The target is a stress-response A/B barrel domain-containing protein from Bacillota.

Target sequence: MKHIVLIKLKERTEENQSAVAGILKKMNVLTIPYVHSFYVGEDFLNSDRSYDVLLEVDLDKNDLEKYASNPFHLMIKKEFAPYMDHSVTIDVD

Starting minibinder: QRPIRYSRENLAEYSDEEVEDSYRSLERLMREEAGEISEEEREAMIRHFKELVAARREAKRKQ

Here is the predicted structure of the unmutated complex.
Amino acid sequence: MKHIVLIKLKERTEENQSAVAGILKKMNVLTIPYVHSFYVGEDFLNSDRSYDVLLEVDLDKNDLEKYASNPFHLMIKKEFAPYMDHSVTIDVD
Amino acid sequence: QRPIRYSRENLAEYSDEEVEDSYRSLERLMREEAGEISEEEREAMIRHFKELVAARREAKRKQ
């Protein structure tokens, strides 16, 4: 399944997008090995309807709760939290 | 230019810097969040990291 997160930043600059994307890329199969893949994207349109950073996590549905409470994942969330206004998620097959 | 995805299928394409940064991040977690991580979890993280680094080394040797 794919767990997809769109992050909207408090201050919507290229510098802040790059900083958050860099923080998110610390999550990979070496650090969270039961995840199949991670993808991080930075928005280029920057409209009023745009979000700013995308995270896509591909993993087994049965691992989603383990991912949500994973200590490494939580550490990464603390690191980018000062940049974040809010996020939204969708979970699909 | 930039990595699109980070998966087991492309371990050989991870740069040495990315592998080192991953190790440093795990080491930081274990040091700073020691009370949040059981000994079993810590040992599993180290074991899995070493296994994947070995797999990466083998994948690079076959290139």

All structures and binding outcomes here come from computed models of the complex, not from measurements.

Here's what p.Met45Phe does to this binder: it lowers predicted affinity. Met45, in helix 2, has no lasting contact with the target, while Phe reaches target Pro71. That added contact doesn't explain the drop, and the starting sequence remains the working design.

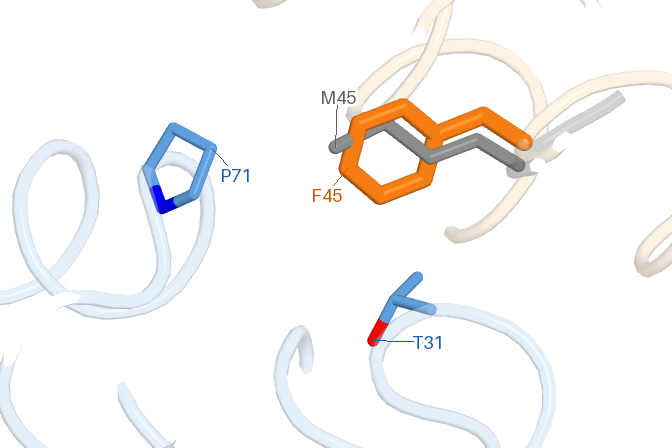
The p.Met45Phe swap near target Thr31 and Pro71, with the old side chain gray, the new one orange and target residues blue. Throughout, dashed lines are the polar contacts of just the one model drawn; the text follows the consensus of the predictions, so the two can differ.

In the p.His48Asn variant, predicted recognition of the target is improved over the working design. Both side chains rest against target Pro33 from helix 2. The smaller amide may fit beside the proline more easily, though the contacts show no clear cause. Asn48 is carried forward.

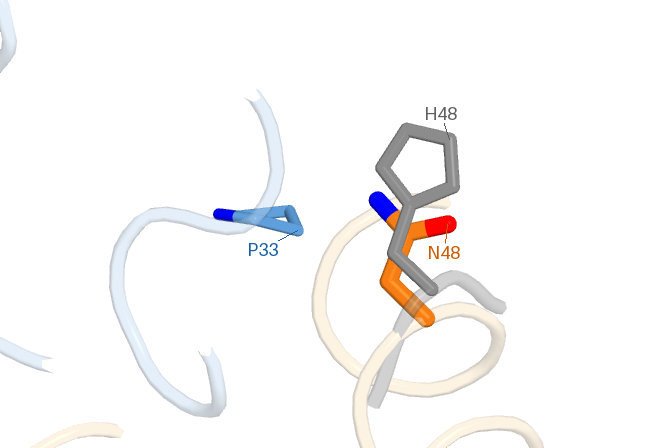
The p.His48Asn swap beside target Pro33.

Next, p.Ile4Tyr, p.Tyr6Glu, p.Arg28Glu and p.Leu29Val on the binder: predicted binding far down against the working design. In the binder's strand, Tyr4 trades target Tyr39 for Lys25 and Val40, while Glu6 loses target Lys25. In helix 1, Val29 keeps leucine's partners, but Glu28 turns a salt bridge with target Glu79 into a meeting of like charges. Repulsion plausibly hurts, but this round can't apportion blame. All four are dropped.

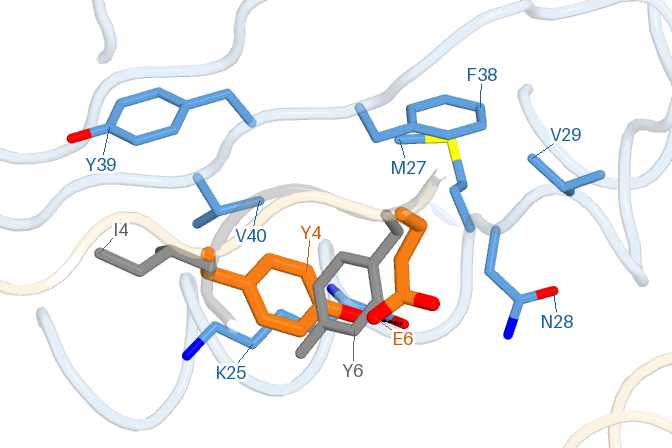
The p.Tyr6Glu and p.Ile4Tyr swaps, with target residues including Lys25, Asn28, Phe38, Tyr39 and Val40.

The way I read the prediction, p.Ile4Arg is a gain for binding. Arg4 keeps isoleucine's contact with target Tyr39 and adds a backbone hydrogen bond to target Val40, while binder Arg5 now hydrogen-bonds to target Ser37. I suspect the two strands pair more snugly. Arg4 stays.

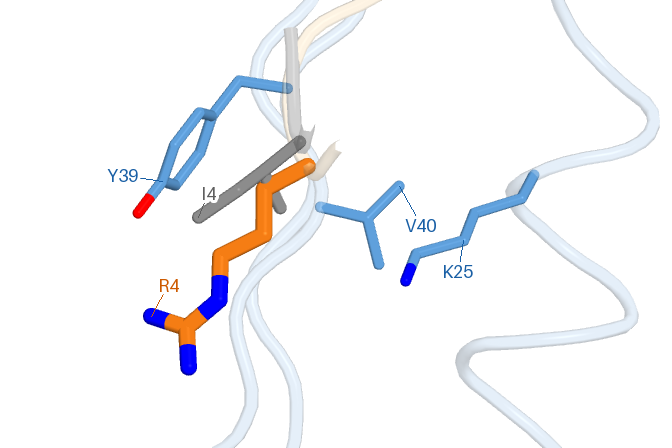
The p.Ile4Arg swap with target Lys25, Tyr39 and Val40.

Under p.Arg5Tyr, p.Ser7Thr, p.Leu26Phe and p.Glu33Lys, modelled binding is far worse. Beforehand, binder Arg5 and Glu33 form salt bridges with target Glu56 and Lys78, Ser7 touches target Ser37, and Leu26 sits against target Thr31 and Phe72. Removing both charge pairs could be costly, but the variant can't be placed reliably, so its contacts are unknown. None is kept.

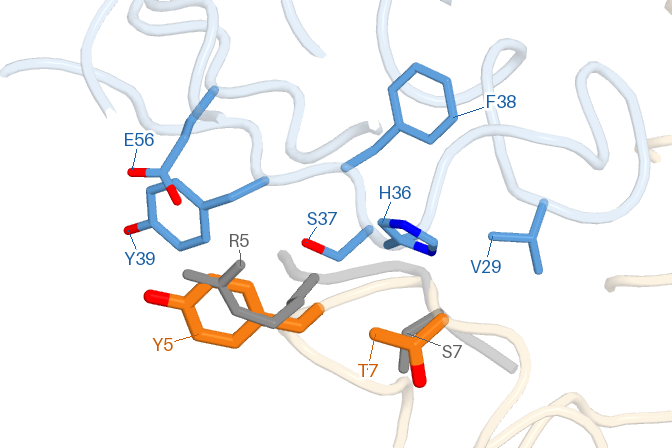
The p.Arg5Tyr and p.Ser7Thr swaps, with target residues including Ser37, Tyr39 and Glu56.

Here's what p.Arg8Leu, p.Glu20Leu, p.Leu29Phe and p.Leu52Arg do together: they lower predicted affinity. Binder loop position 8 exchanges its hydrogen bond to the target's Pro33 backbone for one to His36. Position 20 stays off the interface, Phe29 keeps the same partners, and Arg52 leaves target Leu30 to bond with the target backbone at Val29 and Val35. The new hydrogen bonds apparently don't cover the cost, and the set is discarded.

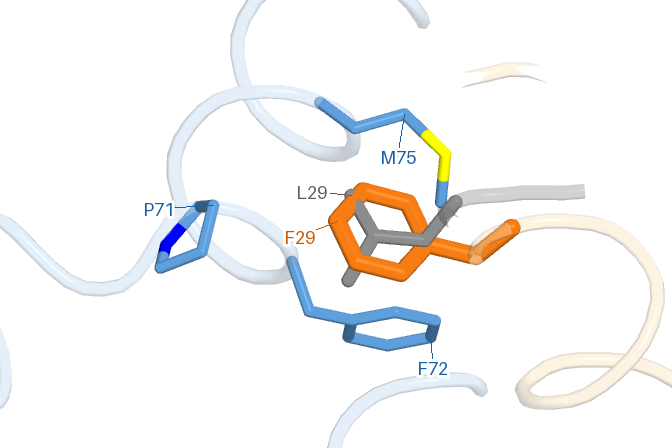
The p.Leu29Phe swap against target Pro71, Phe72 and Met75.

In the p.Met45Phe variant, now built with Asn48 and Arg4, predicted recognition is far poorer than in the working design. Where methionine has no stable partner, the ring meets target Thr31, Pro33 and Phe72. Having lost in both backgrounds, it may be bulky enough to disturb how the helices sit. Met45 stays.

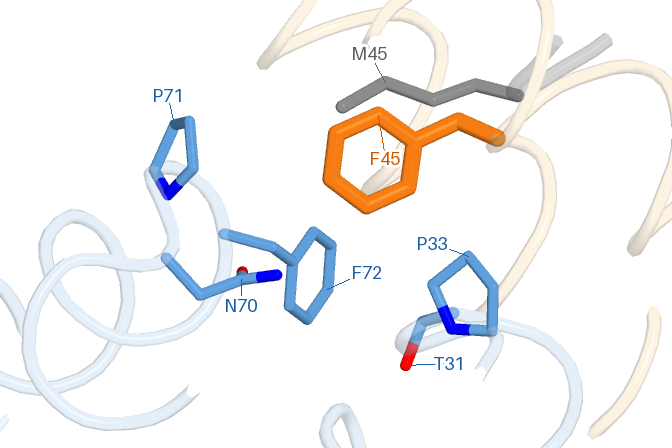
The p.Met45Phe swap, with target residues including Thr31, Pro33 and Phe72.

Now p.Arg8Leu alone on the binder: computed binding down. Arg8 lies against target Val29 and hydrogen-bonds to the backbone of target Pro33, whereas leucine only grazes target Val29 and His36. Its side chain can't donate a hydrogen bond, which probably accounts for the loss. Arg8 is retained.

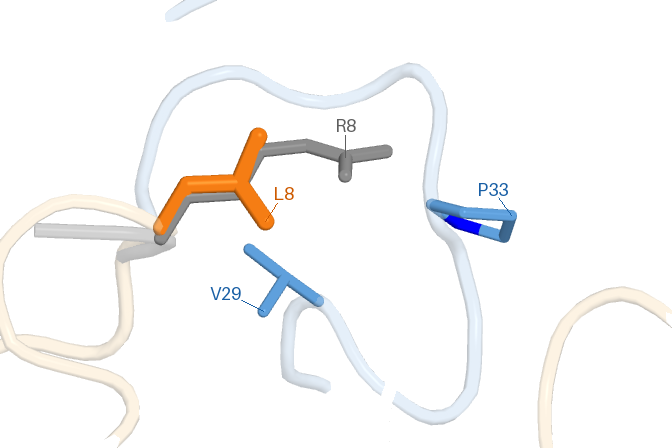
The p.Arg8Leu swap with target Val29 and Pro33.

The way I see it, combining p.Arg2Lys, p.Pro3Gly, p.Ser25Ala and p.Lys62Arg is a predicted gain for binding. Lys2 touches target Lys25 more lightly than arginine does, Gly3 shifts from brushing that lysine to brushing target Tyr39 through Gly41, and position 62 stays clear. In helix 1, Ala25 keeps target Phe72 and adds Lys26. Binder Arg4 also moves from target Tyr39 to Lys25, and binder Tyr6 gains packing with target Phe38. Alanine suits a helix and glycine may let the strand settle, but no swap is isolated. All four join the working design.

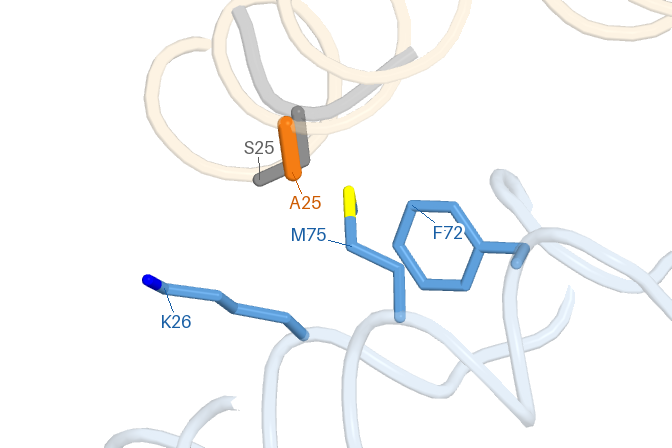
The p.Ser25Ala swap with target Lys26, Phe72 and Met75.

Under p.Tyr14Met, binding is expected to be worse. From a binder loop, Tyr14 covers target Asn28, Val29 and Leu30, while methionine holds only Leu30. The broad ring seems better shaped for this target loop, so it stays.

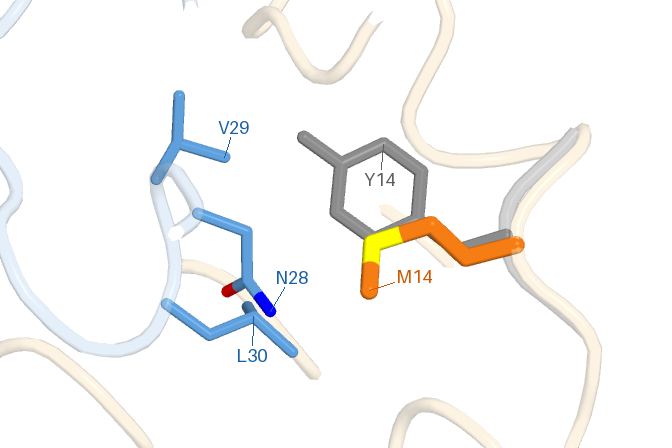
The p.Tyr14Met swap with target Asn28, Val29 and Leu30.

Here's what p.Leu29Phe does by itself: it lowers computed affinity. Either residue contacts target Pro71, Phe72 and Met75. Although some contacts appear elsewhere, binder Tyr14 loses target Asn28 and Val29, and binder Leu26 loses target Thr31. My guess is that the larger ring nudges the binder off that loop. Leu29 is kept.

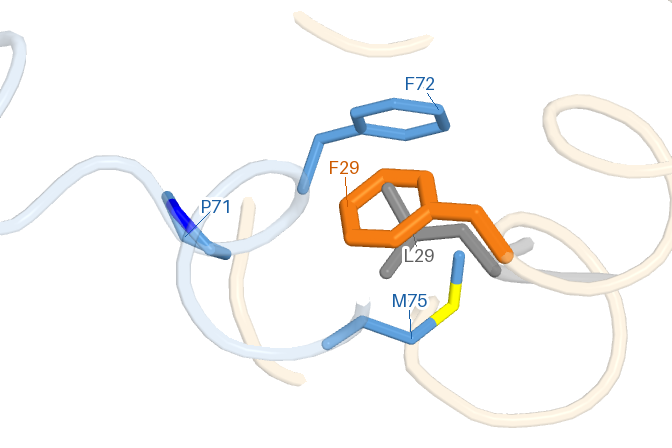
The p.Leu29Phe swap facing target Pro71, Phe72 and Met75.

In the p.Arg57Glu variant, predicted recognition is about equal to that of the working design. Neither residue engages the target from this spot in helix 2, which is probably why reversing the charge matters so little. The swap isn't adopted.

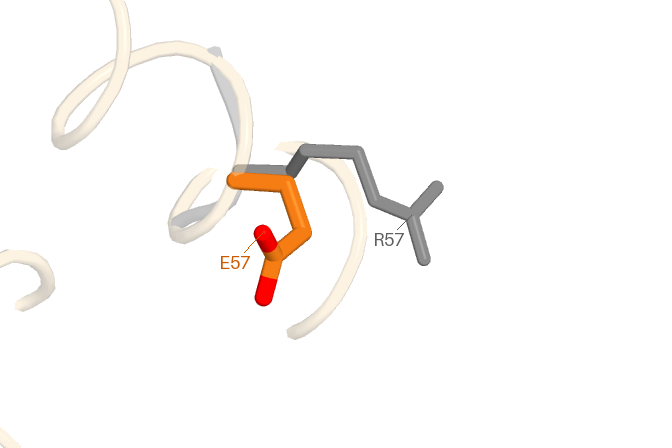
The p.Arg57Glu swap, with no target residue near enough to draw.

Then p.Lys2Glu, p.Arg8Val, p.Ser22Asp and p.Leu52Val on the binder: modelled binding sharply down. Glu2 loses the light touch on target Lys25, and Val8 loses the hydrogen bond to target Pro33. Asp22 keeps serine's contacts with target Asn28 and Leu30 and adds Thr31, while Val52 keeps leucine's partners. The missing bond and a carboxylate beside nonpolar Leu30 are both suspects, but this round can't separate them. The working design stands.

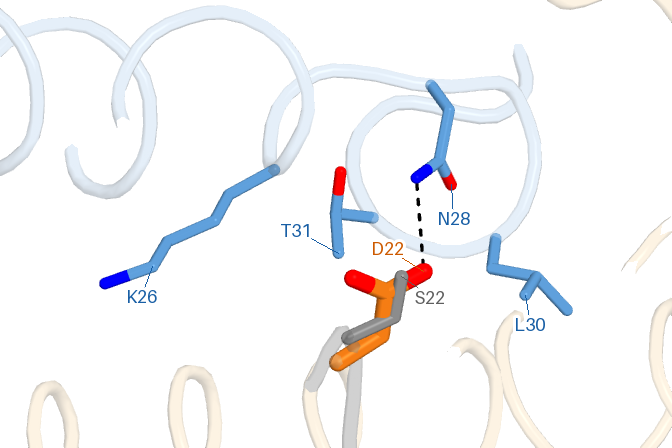
The p.Ser22Asp swap with target Lys26, Asn28, Leu30 and Thr31.

As I read the model, p.Tyr6Glu is a large loss for binding. Tyr6 nestles against target Lys25, Asn28 and Phe38 and pairs with the Phe38 backbone. Glu6 holds none of these, and binder Arg5 and Ser7 lose their bond and packing, respectively, with target Ser37. The ring likely anchors the strand, and its removal may also have hurt the earlier combination containing Glu6. Tyr6 stays.

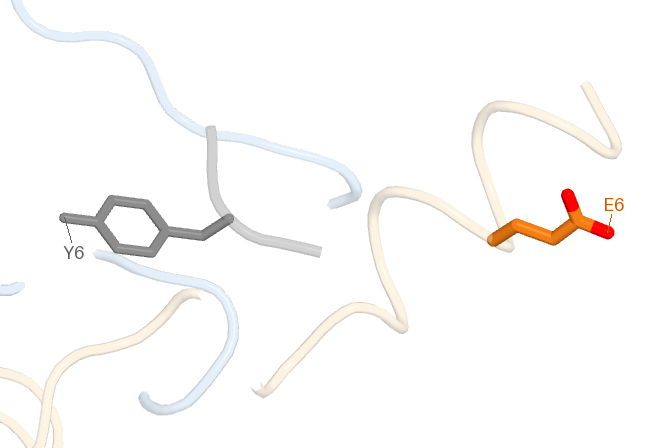
The p.Tyr6Glu swap, with the old binder laid onto the new pose and no target residue near enough to draw.

Under p.Arg8Tyr, predicted binding is essentially unaffected. Like arginine, tyrosine touches target Val29 and hydrogen-bonds to the target's Pro33 backbone. Leucine and valine both miss that bond, so a donor with enough reach seems to matter more than charge. Arg8 remains.

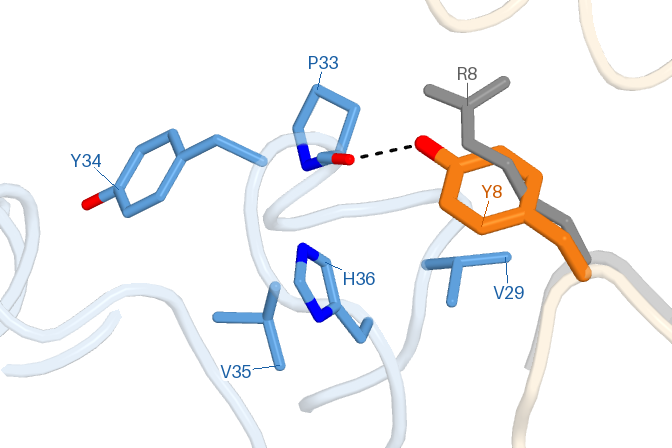
The p.Arg8Tyr swap, with target residues including Val29, Pro33 and His36.

Here's what p.Leu52Gln does to this binder: it leaves predicted affinity about unchanged. Glutamine gives up target Val29 but still meets target Leu30, suggesting that the Val29 contact is dispensable at this helix 2 position. The working design keeps Leu52.

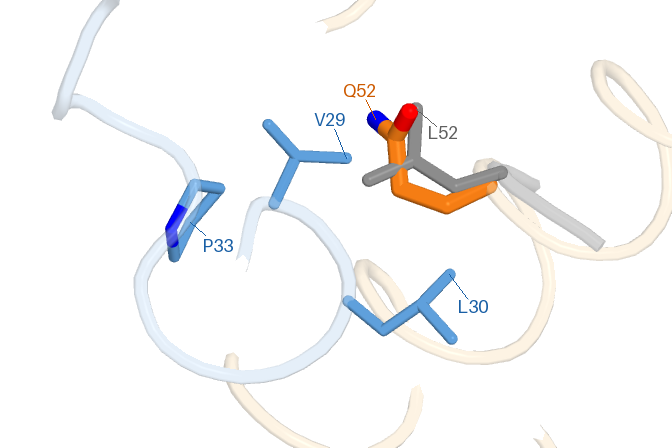
The p.Leu52Gln swap with target Val29, Leu30 and Pro33.

The best design overall carries p.Arg2Lys, p.Pro3Gly, p.Ile4Arg, p.Ser25Ala, p.His48Asn and p.Lys62Arg. It is predicted to bind far better than the start, with a confidently modelled interface.

Final sequence: QKGRRYSRENLAEYSDEEVEDSYRALERLMREEAGEISEEEREAMIRNFKELVAARREAKRRQ

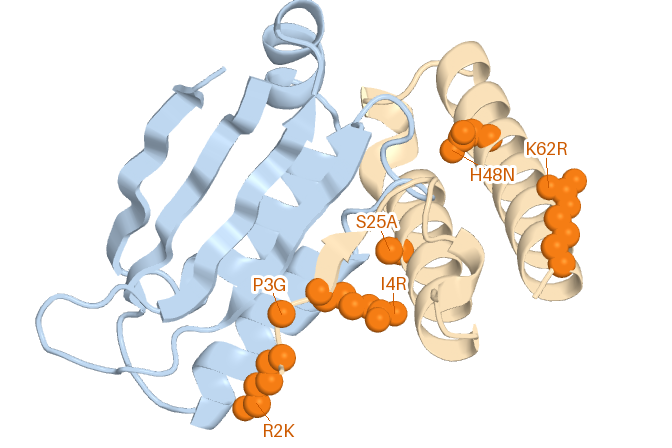
The whole final complex, with the target pale blue, the binder pale orange and side chains that differ from the start as orange spheres.

For this target, the predictions favor a binder strand that pairs with the target backbone at Phe38 and Val40. That means Arg over Ile at binder position 4, Tyr at 6, and Arg5 within reach of target Glu56. Position 8 does best with a long hydrogen-bond donor, Arg or Tyr, for the target's Pro33 backbone. Binder Tyr14 should cover target Asn28 through Leu30, with binder Val19, Ser22, Phe49 and Leu52 gathered around that leucine, though Gln is tolerated at 52.

The favored helix 1 sets nonpolar Ala25, Leu26 and Leu29 against target Phe72 and pairs Arg28 with target Glu79, while helix 2 offers Asn48 to target Pro33. On the binder, the predictions argue against Glu at 6, short aliphatic residues at 8, Met at 14, and Phe at 29 or 45, even where the ring adds contacts.